# Mutating a nanobody against a DUF4864 protein

The target was a DUF4864 domain-containing protein from Rhodobacterales. Its binding site spanned helices and neighboring strands, mixing hydrophobic and charged side chains.

Target sequence: MFRPMIAAMLFLAGLSFSHPARADDPAAIEAVILSQIDAFRADDFDTAFTFASPNIRRIFRTPDRFGQMVREGYPMVWRPASVQFAPLIEAPDGWVQRVLFTDADGRLHIARYQMIRDGGAWRIDGVALERDAQQGV

Starting nanobody: QVQLVESGGGLVQVGGSLRLSCVVSGSFSDYYAPGWYRQAPGKRREMVADIYDDGTTNYAGSVKGRFTISRDNAKKTSYLQMNNVKPEDTGVYYCRLRTYFSYWGQGTQVTVSS

Modelled complex:
Amino acid sequence: MFRPMIAAMLFLAGLSFSHPARADDPAAIEAVILSQIDAFRADDFDTAFTFASPNIRRIFRTPDRFGQMVREGYPMVWRPASVQFAPLIEAPDGWVQRVLFTDADGRLHIARYQMIRDGGAWRIDGVALERDAQQGV
Amino acid sequence: QVQLVESGGGLVQVGGSLRLSCVVSGSFSDYYAPGWYRQAPGKRREMVADIYDDGTTNYAGSVKGRFTISRDNAKKTSYLQMNNVKPEDTGVYYCRLRTYFSYWGQGTQVTVSS
Repeated sequence: MFRPMIAAMLFLAGLSFSHPARADDPAAIEAVILSQIDAFRADDFDTAFTFASPNIRRIFRTPDRFGQMVREGYPMVWRPASVQFAPLIEAPDGWVQRVLFTDADGRLHIARYQMIRDGGAWRIDGVALERDAQQGV
Repeated sequence: QVQLVESGGGLVQVGGSLRLSCVVSGSFSDYYAPGWYRQAPGKRREMVADIYDDGTTNYAGSVKGRFTISRDNAKKTSYLQMNNVKPEDTGVYYCRLRTYFSYWGQGTQVTVSS
């Protein structure tokens, strides 16, 4: 009769919650990349530039220079027909998200996105097209 | 198409000097950061140095004070001056050209002999 006040109710309420800790990182990384691609599709280079890392922002300094580079050199990323994600990979120099783009001609391009955390948010620190990586042989 | 060609690698005695060059050809962004990476046998590829258009440089702690990165934008060339080399500097040195999209050279071997 003397157990109704045991902190079991507080204990159960406090311990019953699950929270999405480390399991959210793959989804958060995909969301950053998709948000930048959505901004490219809208020609919103101000927004697209916000997803780039401090290193990339240092290189271009302005959204207009960044947008010009993407539009002129990388139509498969500027106007992809489709976007698909491969599994996220931990690599020696951080996290790598492989992204499969289909361009307007239906050709497949595989891009490796280098991802870093910047102030608690994921940012894109660079992209490598796998086709270009084979040209150095 | 973008091509990076390293040169200047080879054999160098401990305490000696070597200068690596990387020439970039092809169509790419006017805005980029050259960099140098290395991979020693049995180790992961690591950053050695990079340089930004505003003159900012970054170095790995193991090479700071001994190596100097520089760039000549008119020649689309970057340089890694390696002074006072040590046995642990042995490895394959890769140049990297980073815009938003990055490019790698094929690598050049540096071997530091006693």

Numbering runs sequentially along each chain, without an antibody scheme. All structures and binding effects were computed, and none is an experimental finding.

Initially, the nanobody's CDR1 and CDR2 loops lay against target residues around Ile59, while CDR3 reached the strand carrying target Val127. Each trial mutated the template, meaning the best nanobody so far.

## Trial 1: tyrosine 52 to threonine, serine 102 to tyrosine

These mutations were predicted to loosen the nanobody's hold. In CDR2, Tyr52 had hydrogen-bonded to target Asn55 and rested against Arg58 and Ile59, whereas threonine made no lasting contact. In CDR3, Tyr102 added packing along the target strand, and Arg98 gained a salt bridge to target Asp125. The loss apparently outweighed these gains, and the template stayed.

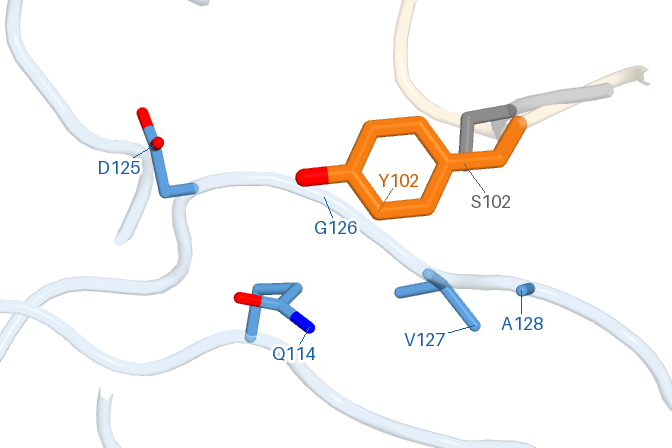
Serine 102 to tyrosine near target Gln114 and Asp125 to Ala128, with the old side chain gray, the new orange and target residues blue. These views use one predicted model apiece and draw its polar contacts as dashes; the text goes by what most predictions agree on, which may be fewer bonds.

## Trial 2: tyrosine 32 to phenylalanine, tyrosine 100 to leucine

With this pair, the complex was expected to be far less stable, and the template was kept. No reliable pose emerged. Tyr32 in CDR1 had only grazed target Ile59, but Tyr100 in CDR3 had hydrogen-bonded to target Gln36 and nestled among Ile56, Phe60, Phe66, Met69, Ile124 and Val127. Leucine may have underfilled that pocket.

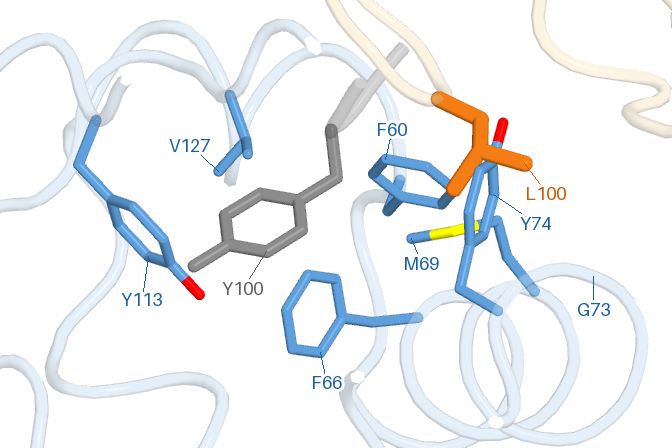
Tyrosine 100 to leucine, overlaid on the earlier pose, near target Phe60, Phe66, Met69 and Val127.

## Trial 3: arginine 98 to lysine, phenylalanine 101 to glycine

These CDR3 mutations gave a predicted improvement and became part of the template. Lys98 still lay against target Ile59 and added a hydrogen bond to the Asp125 backbone. Glycine surrendered most of phenylalanine's hydrophobic contacts, and binder Ser102 and Tyr103 lost hydrogen bonds, but Tyr100 gained packing with target Tyr74 and Gly126. Removing a bulky neighbor may have let Tyr100 settle better.

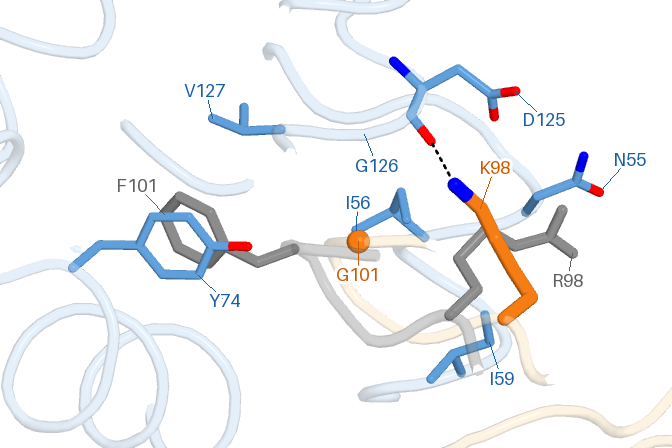
Phenylalanine 101 to glycine and arginine 98 to lysine near target Ile59, Tyr74, Asp125 and Val127.

## Trial 4: tyrosine 32 to glutamate, alanine 33 to valine

These CDR1 mutations probably left the nanobody binding much less tightly, and were discarded. Val33 touched target Ile59 as alanine had, Glu32 made no persistent contact, and neighboring Tyr31 lost its contact with Ile59. Such modest changes did not explain so large a decline.

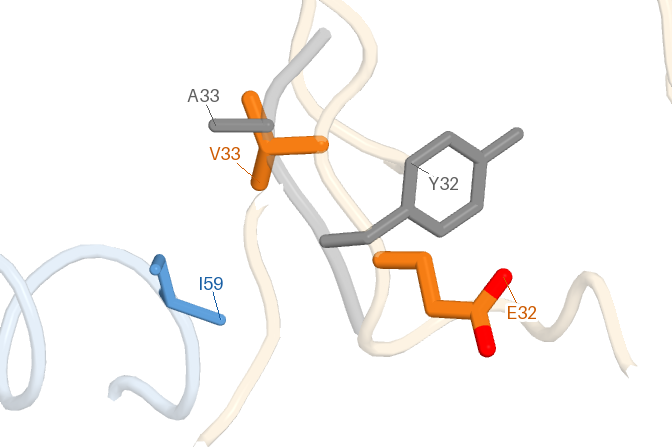
Alanine 33 to valine and tyrosine 32 to glutamate beside target Ile59.

## Trial 5: aspartate 53 to lysine, aspartate 54 to leucine, glycine 101 to asparagine

For this variant, binding was expected to fall sharply, so the template stood. No pose could be trusted. In CDR2, Asp53 had formed a salt bridge with target Arg61, which Asp54 brushed. Removing both negative charges and adding a positive one plausibly disfavored this basic patch, although Asn101 might also have disturbed CDR3.

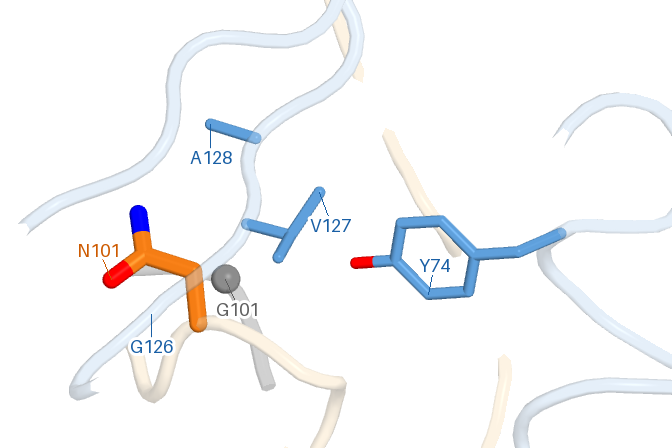
Glycine 101 to asparagine near target Tyr74 and Gly126 to Ala128.

## Trial 6: tyrosine 32 to valine, lysine 98 to asparagine, threonine 99 to leucine

Together, these left the modelled hold far looser, with no dependable pose, and were dropped. Asparagine lacked the reach and charge of Lys98, which had met target Ile59 and Asp125. Thr99 had lightly touched target Ile56, Ile59 and Phe60, where leucine may have been crowded. The part played by Val32 was unclear.

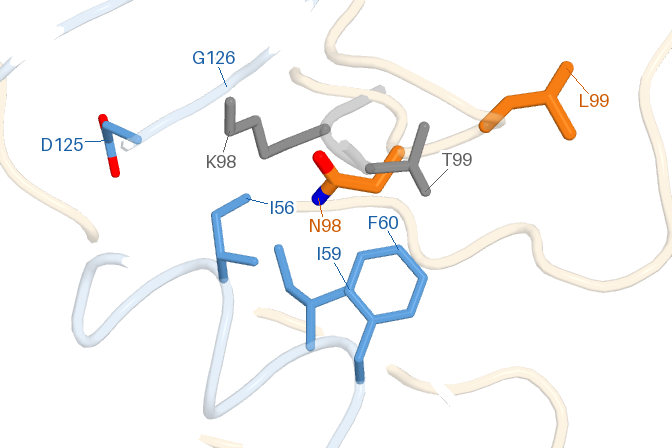
Lysine 98 to asparagine and threonine 99 to leucine near target Ile56, Ile59, Phe60 and Asp125.

## Trial 7: tyrosine 31 to asparagine, aspartate 53 to leucine, tyrosine 100 to lysine

Given these mutations, the predicted complex was much less stable, and the template remained. No convincing pose was found. The variant removed Tyr31's ring from target Ile59, Phe60 and Arg65, and the acid that paired with target Arg61. It also put a charge at position 100, probably a costly occupant for a hydrophobic pocket.

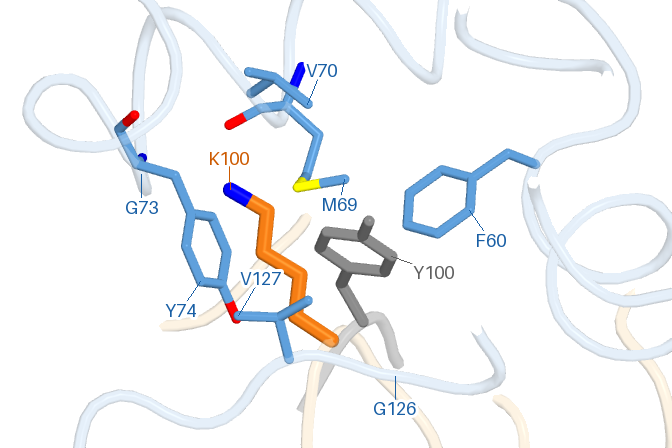
Tyrosine 100 to lysine, overlaid on the earlier pose, near target Phe60, Met69, Tyr74 and Val127.

## Trial 8: tyrosine 52 to aspartate, lysine 98 to phenylalanine

This pair produced a large predicted regression and was not retained. The pose shifted. Asp52 traded tyrosine's packing for a salt bridge to target Arg61, while Phe98 lay against target Asn55, Ile56 and Ile59 without lysine's hydrogen bond. Other salt bridges formed, but that of Asp53 broke. Additional charge pairing evidently could not replace the original fit.

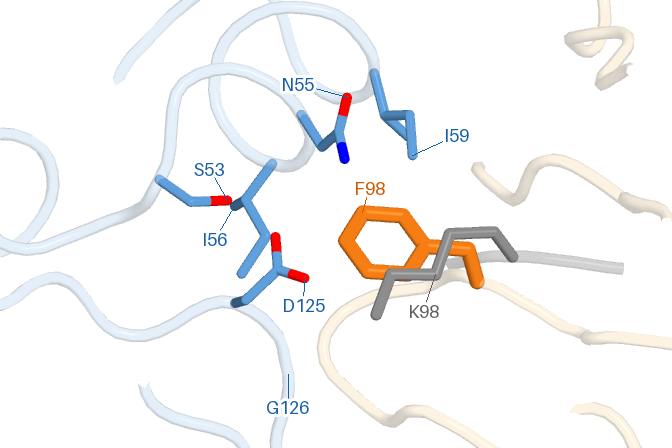
Lysine 98 to phenylalanine near target Asn55, Ile56, Ile59 and Asp125.

## Trial 9: threonine 56 to leucine, tyrosine 100 to threonine

These mutations likely made the nanobody bind far less tightly, leaving the template unchanged. In CDR2, Leu56 contacted target Arg58 more fully, and both nearby aspartates found new salt bridges. Thr100 kept the backbone hydrogen bond to target Val127 and bonded to Tyr74, but lost Gln36, Ile56, Phe66 and Ile124. A partly emptied pocket was the likeliest cost.

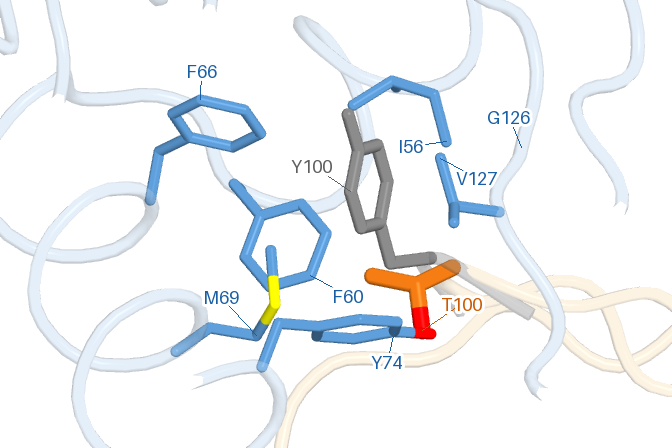
Tyrosine 100 to threonine near target Ile56, Phe60, Phe66, Met69 and Tyr74.

## Trial 10: aspartate 53 to serine, tyrosine 100 to tryptophan

For this variant, binding was expected to increase, and it became the template. Trp100 gave up the hydrogen bond to target Gln36 and contact with Phe60 and Ile124, but reached Phe40, Val70 and Val77 while preserving the Val127 backbone bond. Its larger ring probably suited the pocket. Ser53 exchanged the Arg61 salt bridge for a hydrogen bond to the target Arg58 backbone, and may have shared the credit.

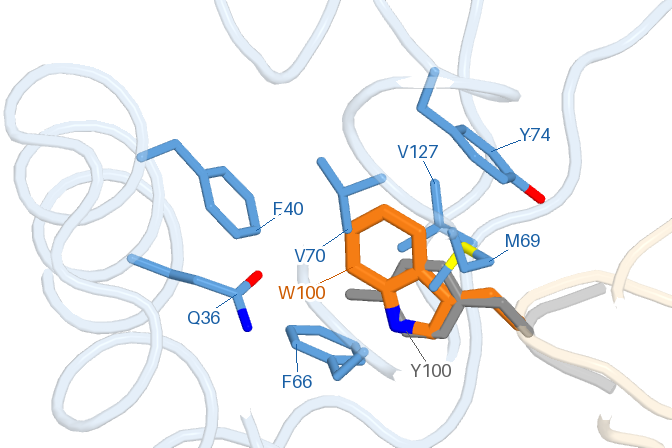
Tyrosine 100 to tryptophan near target Gln36, Phe40, Phe66, Val70 and Tyr74.

## Trial 11: tyrosine 31 to arginine, tyrosine 52 to arginine

These mutations greatly loosened the predicted hold and were set aside. Both tyrosines had leaned on target Ile59. In a shifted pose, Arg31 paired with target Glu72, Arg52 found no stable partner, and Asp54 lost its salt bridge to target Arg58. The target's own arginines may have repelled the added charges.

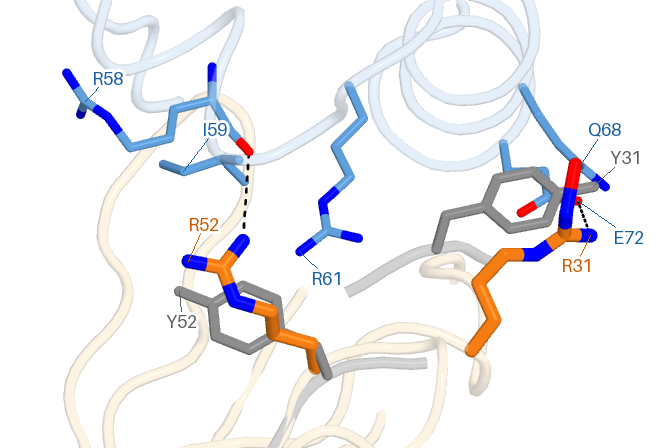
Tyrosines 31 and 52 to arginine, with the old binder overlaid on the new pose, near target Arg58, Ile59, Arg61 and Glu72.

## Trial 12: tyrosine 32 to leucine, alanine 33 to threonine, aspartate 54 to leucine

With these mutations, the complex was expected to be far less stable, so the template stayed. No credible pose was obtained. Leucine could not reproduce Asp54's salt bridge to target Arg58, and the CDR1 mutations may have disturbed the fit around target Ile59.

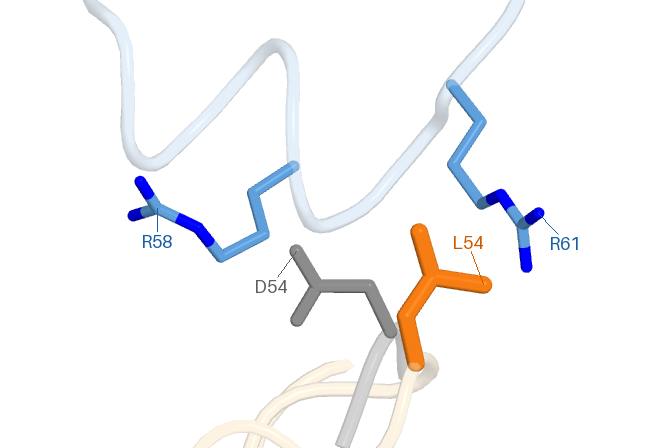
Aspartate 54 to leucine, overlaid on the earlier pose, near target Arg58 and Arg61.

## Trial 13: tyrosine 31 to aspartate, lysine 98 to arginine

This pair brought essentially no predicted change and was not adopted. Asp31 formed salt bridges with target Arg61 and Arg65 but lost tyrosine's contact with Ile59. Arg98 kept lysine's contacts and added a salt bridge to target Asp125. The new charge pairs may merely have offset lost packing and the cost of shedding water.

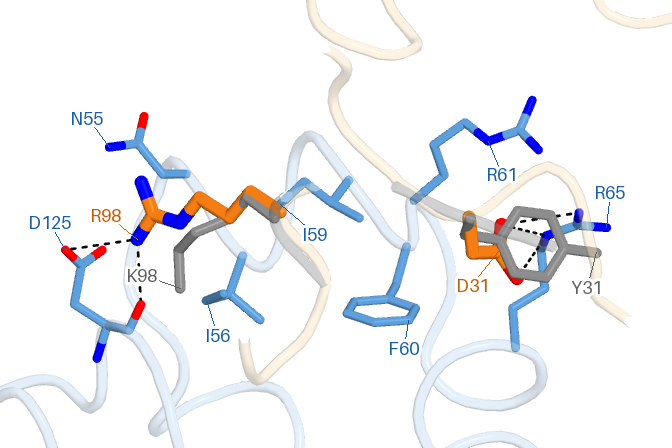
Tyrosine 31 to aspartate and lysine 98 to arginine near target Ile59, Arg61, Arg65 and Asp125.

## Trial 14: serine 29 to phenylalanine, tyrosine 31 to phenylalanine

These CDR1 mutations probably left binding much weaker, and were rejected. Phe29 lost serine's glancing contacts with target Phe60 and Met69. Phe31 gained target Gln68 but lost Ile59 and, lacking a hydroxyl, the hydrogen bond to Arg65. Tyr52 and Asp54 also lost packing, suggesting that the disturbance spread to CDR2.

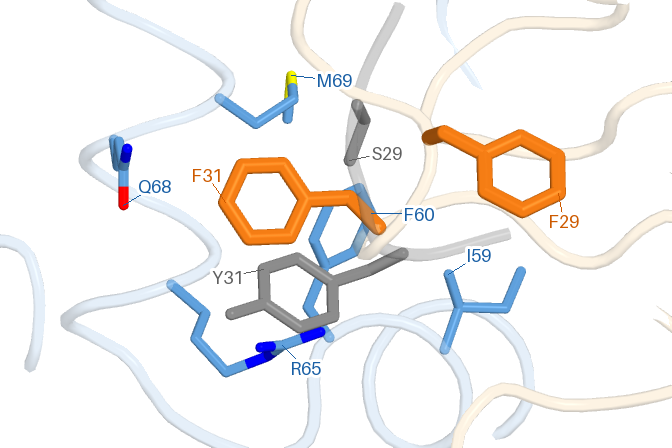
Tyrosine 31 and serine 29 to phenylalanine near target Ile59, Phe60, Arg65, Gln68 and Met69.

## Trial 15: alanine 33 to tryptophan, tyrosine 52 to leucine

For this variant, binding was expected to decrease, and the template was retained. Trp33 reached target Asn55 as well as Ile59, but Leu52 only skimmed Arg58, and Asp54 lost its salt bridge there. The ring at position 33 seemingly could not stand in for Tyr52.

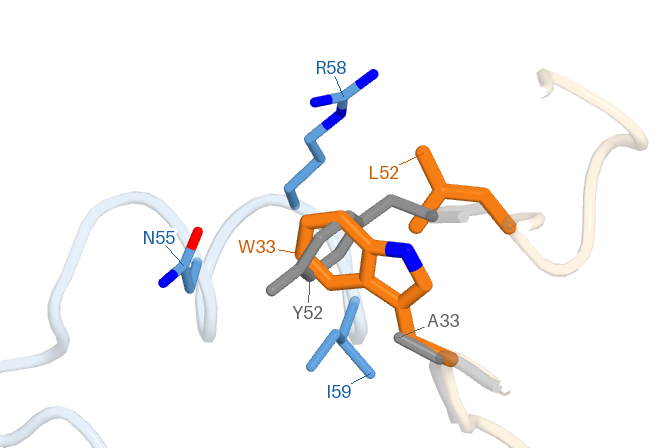
Tyrosine 52 to leucine and alanine 33 to tryptophan near target Asn55, Arg58 and Ile59.

## Trial 16: serine 29 to asparagine, aspartate 54 to lysine, tyrosine 103 to phenylalanine

These mutations left the computed hold much looser and were not kept. The nanobody bound in a different pose, with Asn29 against target Leu129 and Arg131, Lys54 paired with Glu72, and Phe103 in CDR3 grazing Ala128. Reversing the charge that had faced target Arg58 may have driven the move.

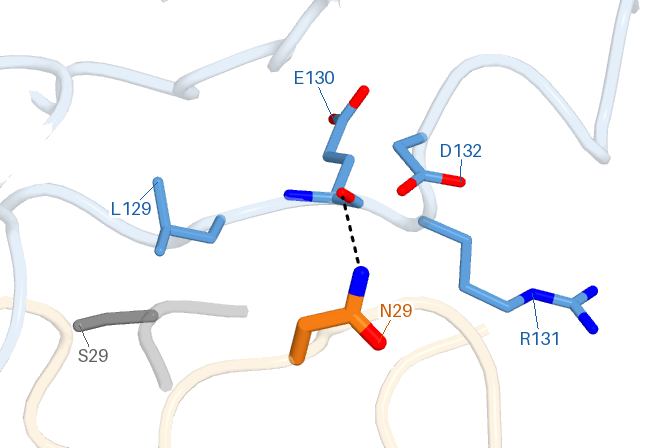
Serine 29 to asparagine, with the old binder overlaid on the new pose, near target Leu129 to Asp132.

## Trial 17: serine 29 to proline, tyrosine 31 to aspartate, proline 34 to leucine

With these CDR1 mutations, the complex was predicted to be more stable, and they were adopted. Pro29 rested against target Met69, which serine had scarcely touched. Asp31 formed salt bridges with target Arg61 and Arg65 while retaining Ile59 and Phe60. Thr56 gained a hydrogen bond to target Arg58 as Asp54 lost its packing there. Position 34 made no lasting contact before or after. Because Asp31 had brought no net gain alongside Arg98, relocating the proline may have helped by reshaping the loop.

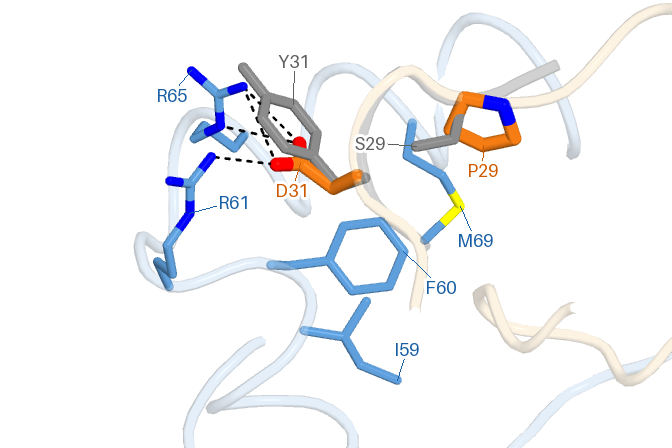
Tyrosine 31 to aspartate and serine 29 to proline near target Ile59, Phe60, Arg61, Arg65 and Met69.

## The resulting nanobody

The best design combined the mutations of trials 3, 10 and 17. It was predicted to bind far better than the starting nanobody, with a confidently modelled interface.

Final sequence: QVQLVESGGGLVQVGGSLRLSCVVSGSFPDDYALGWYRQAPGKRREMVADIYSDGTTNYAGSVKGRFTISRDNAKKTSYLQMNNVKPEDTGVYYCRLKTWGSYWGQGTQVTVSS

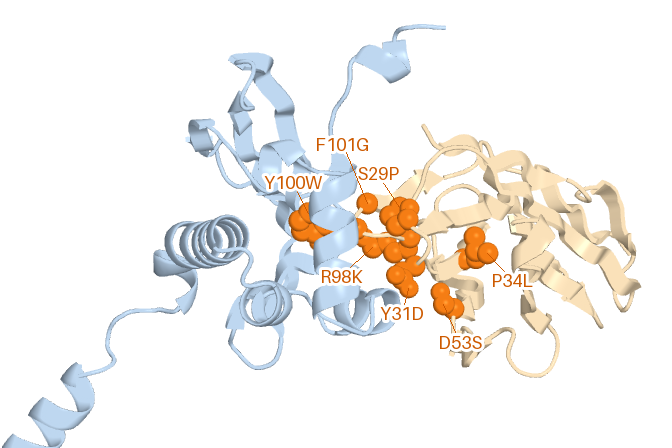
The whole final complex, with the target pale blue, the nanobody pale orange and side chains differing from the start as orange spheres.

## What this target wants from a binder

Since mutations were always combined, individual preferences remain inferences. The predictions favored a large aromatic residue at binder position 100, best of all tryptophan, in the pocket lined by target Phe40, Phe66, Met69, Val70, Tyr74 and Val77. Beside it they favored Gly101, with both residues hydrogen-bonding to the target Val127 backbone, and a long basic side chain at 98, reaching past target Ile59 to Asp125.

Along the arginine-rich helical face, they favored Tyr52 and a small Ala33 against target Ile59, polar Ser53 and Thr56 near Arg58, and Asp31 facing Arg61 and Arg65, accompanied by Pro29 and Leu34.

They disfavored smaller or charged residues at 100 and positive charges at 31 or 52 to 54. Every variant replacing Tyr32, Tyr52 or Asp54 also fared worse, even though Tyr32 hardly touched the target. New salt bridges did not rescue variants that gave up the aromatic packing at 52 or 100.